Changing an antibody Fv against a SelT/SelW/SelH family protein

Our target is a SelT/SelW/SelH family protein from an unclassified Psychrilyobacter, possibly just one domain of it: MKPVLSIEFCISCGYEKRALTLMETFVRLYKNDVSSFNLIPSSGGAFEIKFEDLLIFSKRSEDRFPITEELLRTLDEKIRDKK

We start from this antibody Fv: VH: EVQLVQSGPELKKPGASVKVSCKASGYNFTSSGMNWVRQAPGQGLEWMGWINTDTGRPTYADDFKGRFVFSLDTSVSTAYLQISSLKAEDTAVYYCERLKGGGNWGQGTLVTVSS VL: DIQVTQSPSSLSASVGDRVTITCITSTDILNLVNWYQQKPGKVPKLLISGDGWRMPGVPSRFSGSGSGTDFTLTISSLQPEDVATYYCLQIRRFPYTFGQGTKVEIK

Backbone model:
Amino acid sequence: MKPVLSIEFCISCGYEKRALTLMETFVRLYKNDVSSFNLIPSSGGAFEIKFEDLLIFSKRSEDRFPITEELLRTLDEKIRDKK
Amino acid sequence: EVQLVQSGPELKKPGASVKVSCKASGYNFTSSGMNWVRQAPGQGLEWMGWINTDTGRPTYADDFKGRFVFSLDTSVSTAYLQISSLKAEDTAVYYCERLKGGGNWGQGTLVTVSS
Amino acid sequence: DIQVTQSPSSLSASVGDRVTITCITSTDILNLVNWYQQKPGKVPKLLISGDGWRMPGVPSRFSGSGSGTDFTLTISSLQPEDVATYYCLQIRRFPYTFGQGTKVEIK
């Protein structure tokens, strides 16, 4: 079964453009490797990236936004390991 | 604060070997990949490849498959670049660069190869 | 391998000028380009991450734009401290490839 890729983001913080931009990249790169792409409205400064139940990036933990390259390298490895 | 500290400059003769170290501090070493970048004197940047610091799996650009070897010692949070059978055209500054936290760069290691 | 052609190779401009540096790729790389600044005698610094995100502490006069095969780094008002060589790097797929660099000087 193909994995789920999600972005949880703070609506009231105005992070929707960052979330939508990142999700466009995820869809264009991983559309054949992922069963669904979820955008999850949230609060509290959230910007949390999950691959299945695995948290691959947490703004809450890192106190910064992710760098796109680091996410892609992590996702490439996780997708390869699932196959 | 994240720091990448590279080993000092090297002067070598053709045919010798060199091992450049890149010691990381201020973050979880295995949580981030490490790029290696070359810059010959007066030239531009050249991506050599990267190593996954969690798995130890390297990826090399075509021009760097063979004589160039990336490795790790996770017990001391250090990445290594080894170059064997040195040639004069290997004269360059070699950088390590971390992806996470804003693309932290080592200070560079000048390797000079001359007869 | 994805070819990256950067132009111009050098330029000279006045303080306050708008400066544009272009990278063109041999194939579609979405918006997956990094931009680096290397000041004379210094290590390179990431300015703009893939998807066009300006790194923390980078002045707002720097911006990245473009998608597909044509990408632009813009300095809206050149400052003396912006004298450097600028590089793009495609990060769509391995091997990554740098543009050859653009040296920016003040005239």
């Amino acid at each position: 079964m193909k994995p789920v890729l999600s972005i949880e983001f703070c609506i009231s913080c105005g992070y929707e453009k960052r979330a939508l931009t990142l999700m466009e990249t995820f869809v264009r790169l991983y559309k054949n490797d992922v069963s669904s792409f979820n955008l999850i409205p949230s609060s509290g400064g959230a910007f949390e990236i999950k691959f299945e139940d695995l948290l691959i990036f947490s703004k809450r933990s890192e106190d910064r936004f992710p760098i796109t390259e680091e996410l892609l390298r992590t996702l490439d490895e996780k997708i390869r390991d699932k196959k | 604060e994240v720091q990448l500290v590279q080993s000092g400059p090297e002067l070598k003769k053709p045919g010798a070997s060199v091992k450049v170290s890149c010691k990381a501090s201020g973050y979880n070493f295995t949580s981030s990949g490490m790029n290696w970048v070359r810059q010959a004197p007066g030239q531009g940047l050249e991506w050599m490849g990267w190593i996954n610091t969690d798995t130890g799996r390297p990826t090399y650009a075509d021009d760097f498959k063979g004589r160039f070897v990336f490795s790790l010692d996770t017990s001391v949070s250090t990445a290594y670049l080894q170059i064997s059978s040195l040639k004069a055209e290997d004269t360059a500054v070699y950088y390590c660069e971390r992806l996470k936290g804003g693309g932290n760069w080592g200070q560079g290691t000048l390797v000079t190869v001359s007869s | 391998d994805i070819q990256v052609t950067q132009s111009p190779s050098s330029l000279s401009a006045s303080v306050g000028d708008r400066v544009t540096i272009t990278c063109i790729t041999s194939t579609d790389i979405l918006n997956l380009v990094n931009w680096y600044q290397q000041k004379p005698g210094k290590v390179p610094k990431l300015l703009i991450s893939g998807d066009g995100w300006r790194m923390p502490g980078v002045p707002s006069r720097f911006s990245g734009s473009g998608s597909g095969t044509d990408f632009t780094l813009t300095i809206s008002s050149l400052q003396p401290e912006d004298v450097a060589t600028y590089y793009c790097l495609q990060i769509r797929r391995f091997p990554y490839t740098f543009g050859q660099g653009t040296k920016v000087e003040i005239k």

All structures and outcomes here are computational predictions, and no binding has been measured. Numbering runs sequentially along each chain.

The site is mostly helical. On one side, target R18 to L29 faces VL CDR-L1 and CDR-L2, where VL D28 pairs with target R28. On the other, target E62 to R80 meets both chains, presenting I67 in a loop and the charged E69, E70, R73 and E77 along a helix. Each trial is compared with the parent, the best design so far.

Trial 1. We begin with VH R57F and VL L32F. In CDR-H2, R57 forms a salt bridge with target E77, close to target R80, while L32 in CDR-L1 rests against target L72. The predicted effect is strongly negative, and no reliable complex emerges. Losing the charge pair or crowding in a ring could each be responsible.

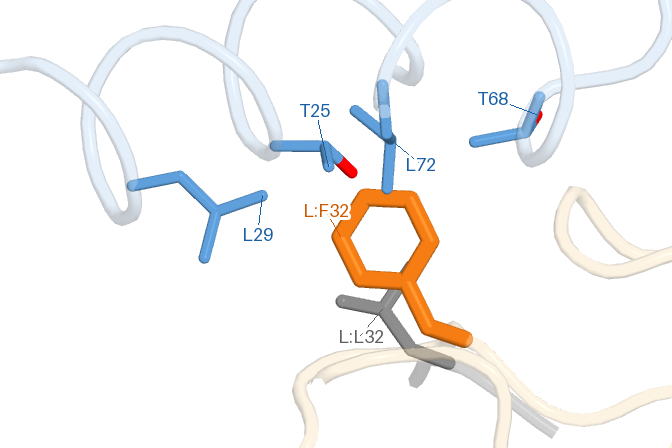
VL L32F is laid onto the parent's pose near target T25, L29, T68 and L72, with the old side chain gray, the new one orange and target residues blue. Dashes in these pictures mark polar contacts in a single prediction; some don't hold up in repeat predictions, and the text doesn't count them.

Trial 2. Next is VL G50S in CDR-L2, where the glycine backbone hydrogen-bonds to target T68. This has a negative predicted effect. Serine finds no lasting contact, neighboring VL D51 loses its bond to target T25, and VH L99 leaves target E70. Even a small side chain may disturb this close approach.

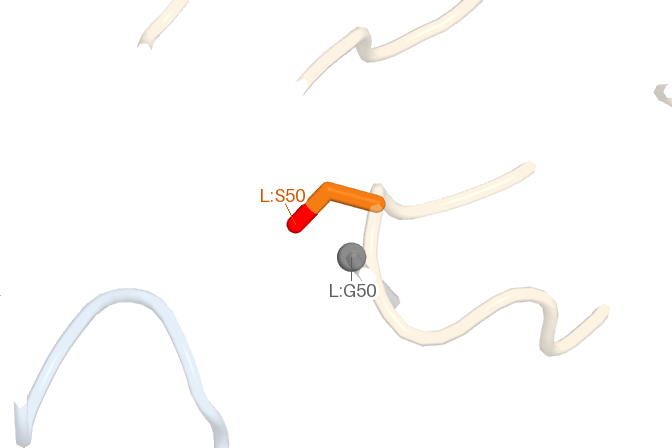
VL G50S is shown, with no target residue near enough to draw.

Trial 3. VL S49K changes a framework serine that only grazes target I67 and T68. Here the predicted effect is sharply negative, leaving the binder's placement uncertain. A long, charged side chain probably fits poorly beside the hydrophobic isoleucine.

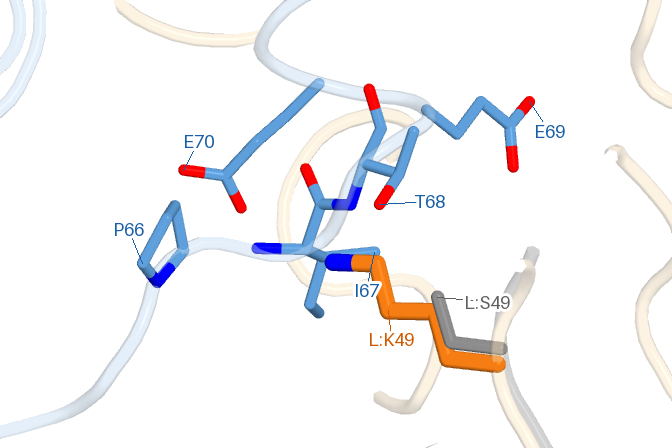
VL S49K is laid onto the parent's pose beside target P66 through E70.

Trial 4. In CDR-H3, we combine VH K100M and G101M. The lysine pairs with target E62 and lies against E70 and the like-charged R64; the glycine brushes R64, I67 and E70. Together, their predicted effect is negative. M100 touches target E70 and M101 touches R64, but the salt bridge is gone, as is the contact of VH L99 with E70. The added bulk may displace the loop, though we cannot apportion blame.

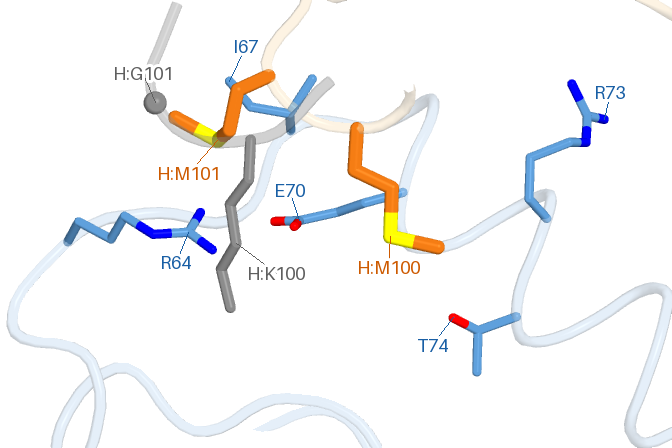
VH K100M and G101M appear with target R64, I67, E70, R73 and T74, the old binder laid onto the new pose.

Trial 5. One step along, VH G102M replaces a glycine in faint contact with target I67. The predicted effect comes out negative. Methionine holds no steady contact, and CDR-L2 loosens: VL G50 loses target T68, and VL D51 loses T21 and T25. This suggests an indirect influence on how VL sits.

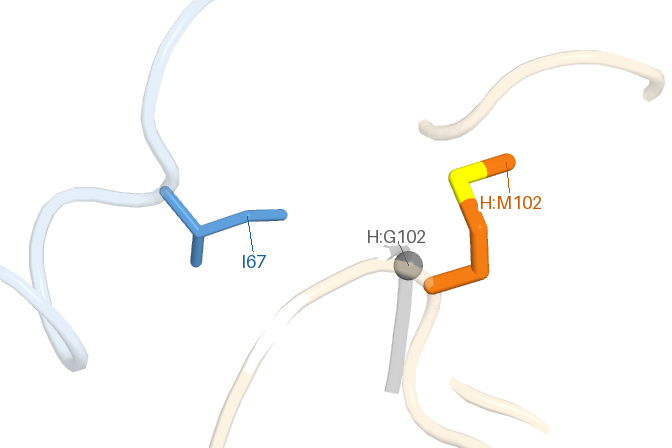
VH G102M is shown near target I67.

Trial 6. Now consider VL Y96W in CDR-L3. The tyrosine lies against target E69 and hydrogen-bonds to both E69 and R73. We get a strongly negative predicted effect, with no trustworthy binding arrangement. Tryptophan is larger and lacks the hydroxyl, which seems well suited to this charged pair.

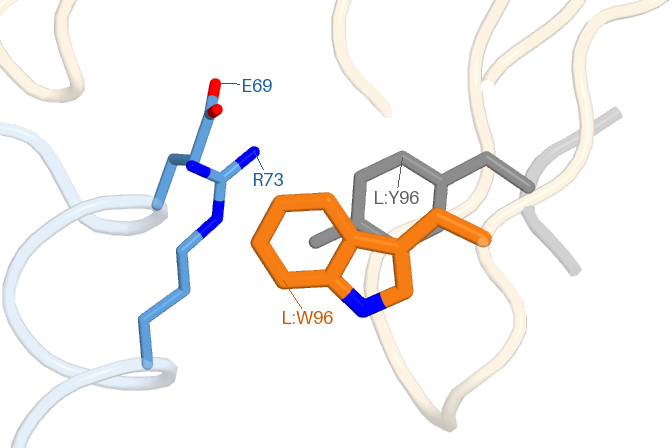
VL Y96W is shown with target E69 and R73.

Trial 7. This time VH G101M stands alone, at the glycine skimming target R64, I67 and E70. Its predicted effect is negative. Yet methionine reaches target R64, VH W50 gains contact with E77, and VL Y96 packs against R73. The contacts do not explain the result; perhaps the loop needs glycine's flexibility.

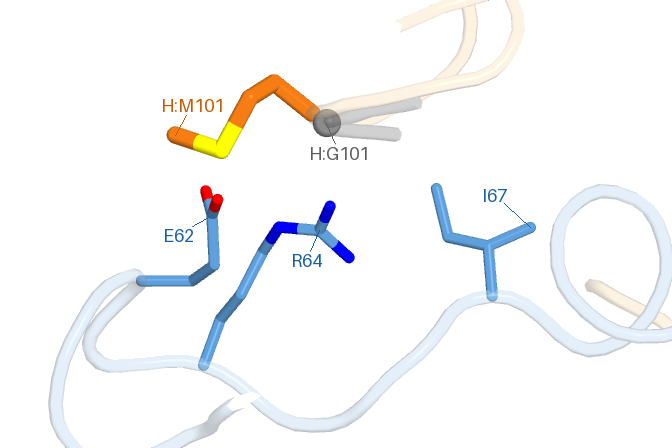
VH G101M is shown among target E62, R64 and I67.

Trial 8. We pair VL N34V with VL S49G. The CDR-L1 asparagine lightly touches target E69, and the serine grazes I67 and T68. For the pair, the predicted effect is negative. Valine makes no stable contact, and glycine only brushes target I67. VH W50 shifts from target R73 to E77, VL G50 loses its bond to T68, and VH E97 comes near the like-charged E69. Removing polar groups around that glutamate may be costly, but neither change is isolated.

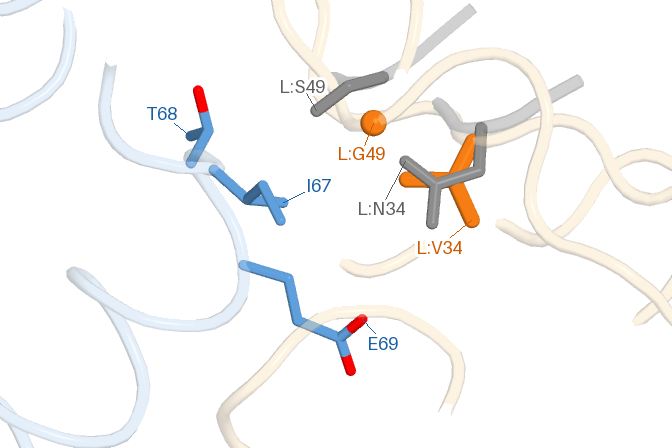
VL S49G and N34V are shown with target I67, T68 and E69.

Trial 9. VL N34F and VL Y96R alter both the asparagine beside target E69 and the tyrosine bonded to E69 and R73. The predicted effect is heavily negative, and the complex cannot be placed with confidence. Arginine might complement target E69, but it could also repel R73, and phenylalanine may crowd the same spot.

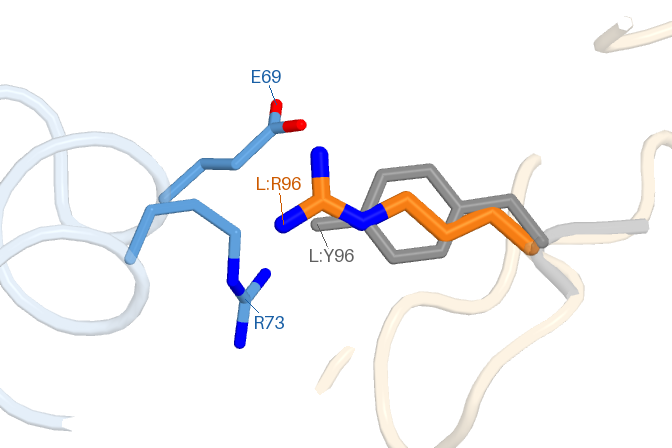
VL Y96R is laid onto the parent's pose by target E69 and R73.

Trial 10. VH G102N returns us to the glycine at the edge of target I67. The predicted effect is positive, and this becomes the parent. Asparagine itself has no steady target contact. Elsewhere, VH N35 bonds to target R73, VL Y96 packs against R73, and VL S49 settles on I67, although the bonds from VL G50 to T68 and VL Y96 to E69 disappear. A compact polar residue may shape the loop more favorably than methionine does.

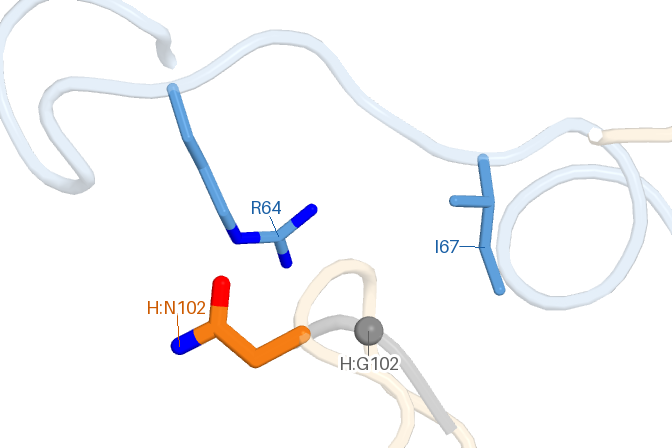
VH G102N is shown near target R64 and I67.

Trial 11. VH L99G removes a CDR-H3 side chain that now lies across target E69, E70 and R73. That gives a negative predicted effect. Glycine scarcely reaches target E69, and VH N35 loses its bond to R73, though VL Y96 regains its bond to E69. Charged side chains have hydrocarbon stems, and covering them probably matters here.

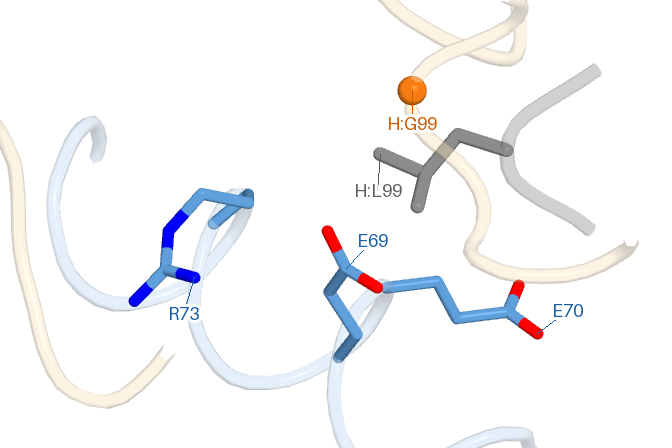
VH L99G is shown facing target E69, E70 and R73.

Trial 12. In CDR-L3, VL F94L replaces a ring that leans on target R73. With a positive predicted effect, the change is carried forward. Leucine keeps that contact, and the VL G50 backbone bond to target T68 returns. A smaller hydrophobic group may cover the arginine while letting VL seat better.

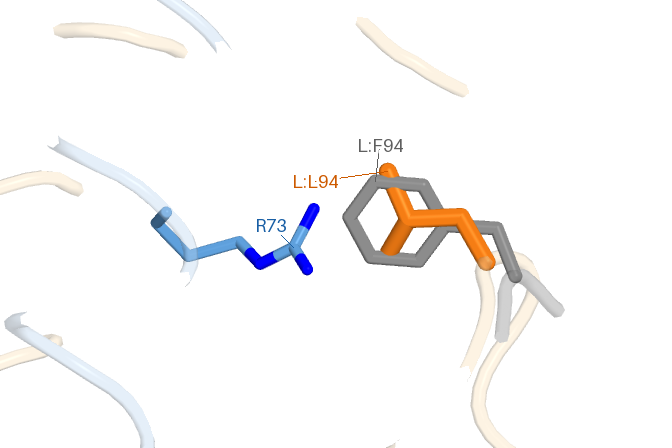
VL F94L is shown beside target R73.

Trial 13. We try VL G50Q at the glycine whose backbone again bonds to target T68. The predicted effect is very negative. Glutamine packs against T68 without that bond. The backbones of VL I91 and R92 gain bonds to target R73, but VH R57 loses its salt bridge to E77, VH N35 its bond to E69, and VL L32 its contact with T25. As with serine, a side chain here seems to shift the whole fit.

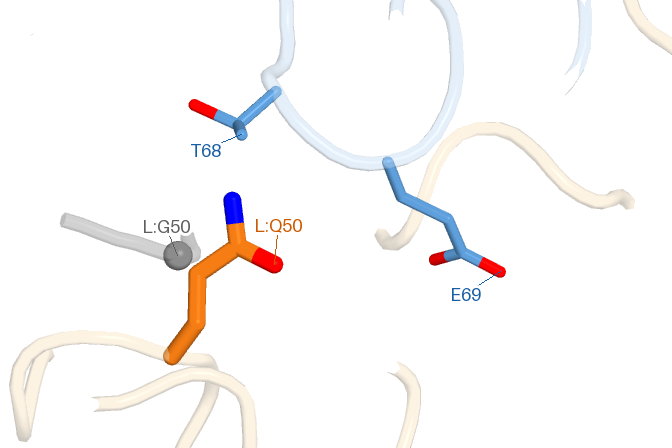
VL G50Q is shown with target T68 and E69.

Trial 14. VL I91Y changes a CDR-L3 isoleucine resting on target E69. The predicted effect is negative by a wide margin. Tyrosine touches more, spanning target T68, E69 and L72, with a backbone bond to R73. However, the salt bridges from VH R57 to target E77 and VH K100 to E62 break, along with the VL G50 bond to T68. The ring likely wedges the surfaces out of alignment.

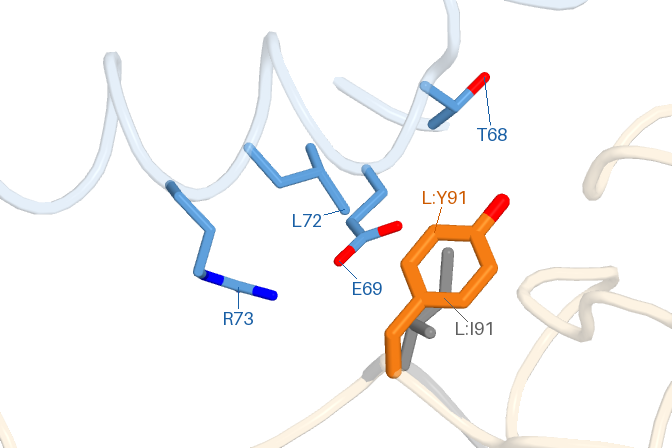
VL I91Y is shown among target T68, E69, L72 and R73.

Trial 15. Take VH L99I together with VH K100A. In this parent, leucine covers target E69 and R73, while lysine pairs with E62 and lies against R64 and E70. Their joint predicted effect is positive, so we keep both. Isoleucine adds target E70 to its contacts, and alanine merely skims R64, I67 and E70. Better packing, or removing lysine from beside target R64, may outweigh the lost salt bridge, even though VH R98 now approaches R64. We cannot credit either change alone.

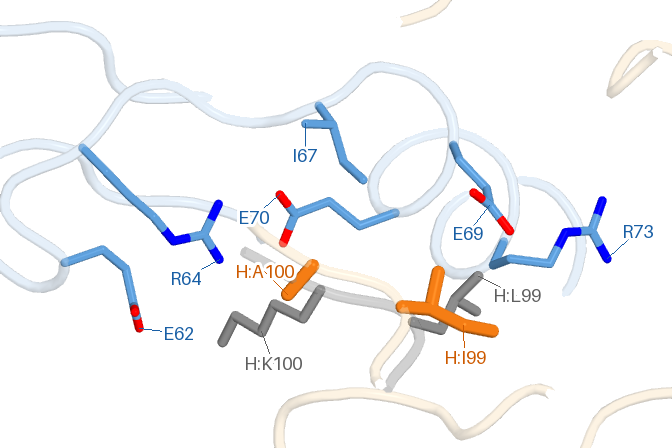
VH L99I and K100A are shown with target E62, R64, I67, E69, E70 and R73.

Trial 16. VH W50Y swaps the CDR-H2 aromatic that lies against target R73 and E77. The predicted effect is neutral, and the parent stays. Tyrosine still covers R73 and now hydrogen-bonds to E77, while VH N52 loses its own bond to E77. One bond apparently substitutes for the other.

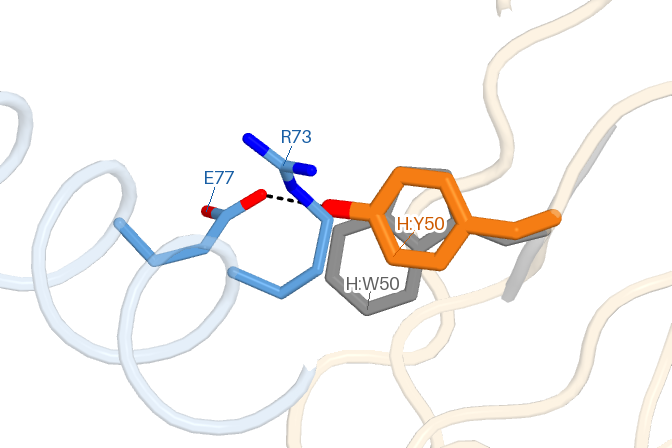
VH W50Y is shown against target R73 and E77.

Trial 17. In CDR-L1, VL L30Q replaces a leucine touching target R28 and L29. We see essentially no predicted effect and retain leucine. Glutamine makes the same contacts, suggesting that reach matters more here than hydrophobicity.

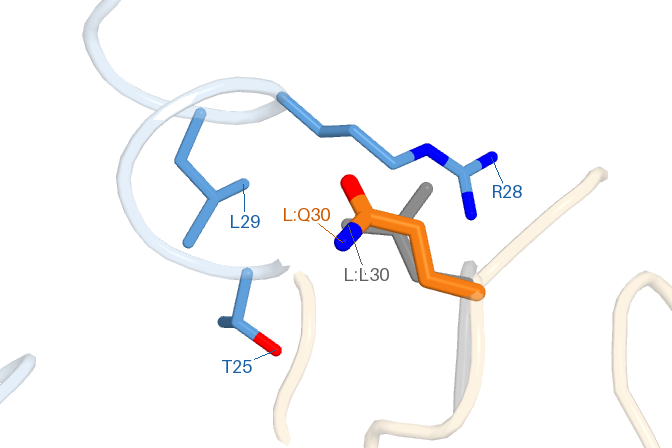
VL L30Q is shown near target T25, R28 and L29.

Trial 18. VH I99M comes with VL R92K. The isoleucine spans target E69, E70 and R73, and the CDR-L3 arginine lies against target L29. The predicted effect is negligible, so neither is adopted. Both replacements preserve those contacts, probably because their chemistry is similar. New backbone bonds from VL I91 and K92 to target R73 bring no evident benefit.

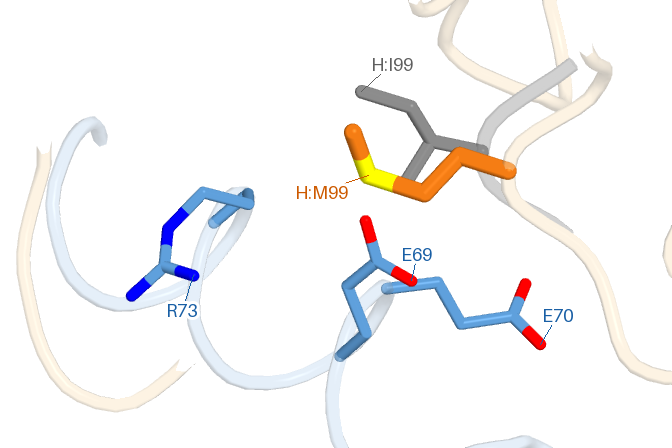
VH I99M is shown with target E69, E70 and R73.

The best design overall comes from trial 15 and carries VH L99I, K100A and G102N with VL F94L. Its modelled interface is confident, and its predicted binding is much better than at the start: VH: EVQLVQSGPELKKPGASVKVSCKASGYNFTSSGMNWVRQAPGQGLEWMGWINTDTGRPTYADDFKGRFVFSLDTSVSTAYLQISSLKAEDTAVYYCERIAGNGNWGQGTLVTVSS VL: DIQVTQSPSSLSASVGDRVTITCITSTDILNLVNWYQQKPGKVPKLLISGDGWRMPGVPSRFSGSGSGTDFTLTISSLQPEDVATYYCLQIRRLPYTFGQGTKVEIK

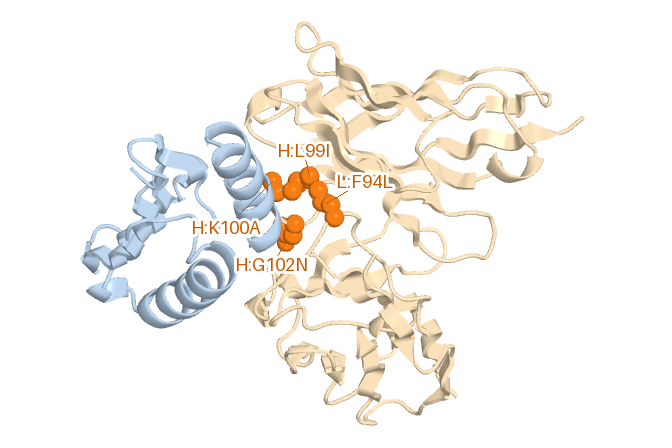
The whole final complex shows the target in pale blue and the binder in pale orange, with side chains that differ from the start as orange spheres.

So what does this target want? The predictions favor surrounding target E69 and R73 with moderate hydrophobic side chains and neutral hydrogen-bonding groups. That means isoleucine or a similar residue at VH 99, isoleucine at VL 91, leucine at VL 94, and tryptophan or tyrosine at VH 50. VL Y96 bonds to R73, while VH N35 and VL N34 bond to E69.

Around that center, the favored design pairs VH R57 with target E77 and VL D28 with target R28. VL L32 covers target T25, L29 and L72, VL D51 bonds to T25, and VL L46, S49 and M55 meet I67, though several of these positions are never tested alone. VL 30 accepts leucine or glutamine. In CDR-H3, the predictions favor alanine at VH 100 alongside I99, glycine at 101 and asparagine at 102.

They argue against replacing VL G50 or Y96, placing lysine at VL 49 or tyrosine at VL 91, stripping the side chain from VH 99, or putting methionine at VH 101 or 102. Extra local contacts are not enough: the favored changes appear to be those that let both chains sit well on the target at once.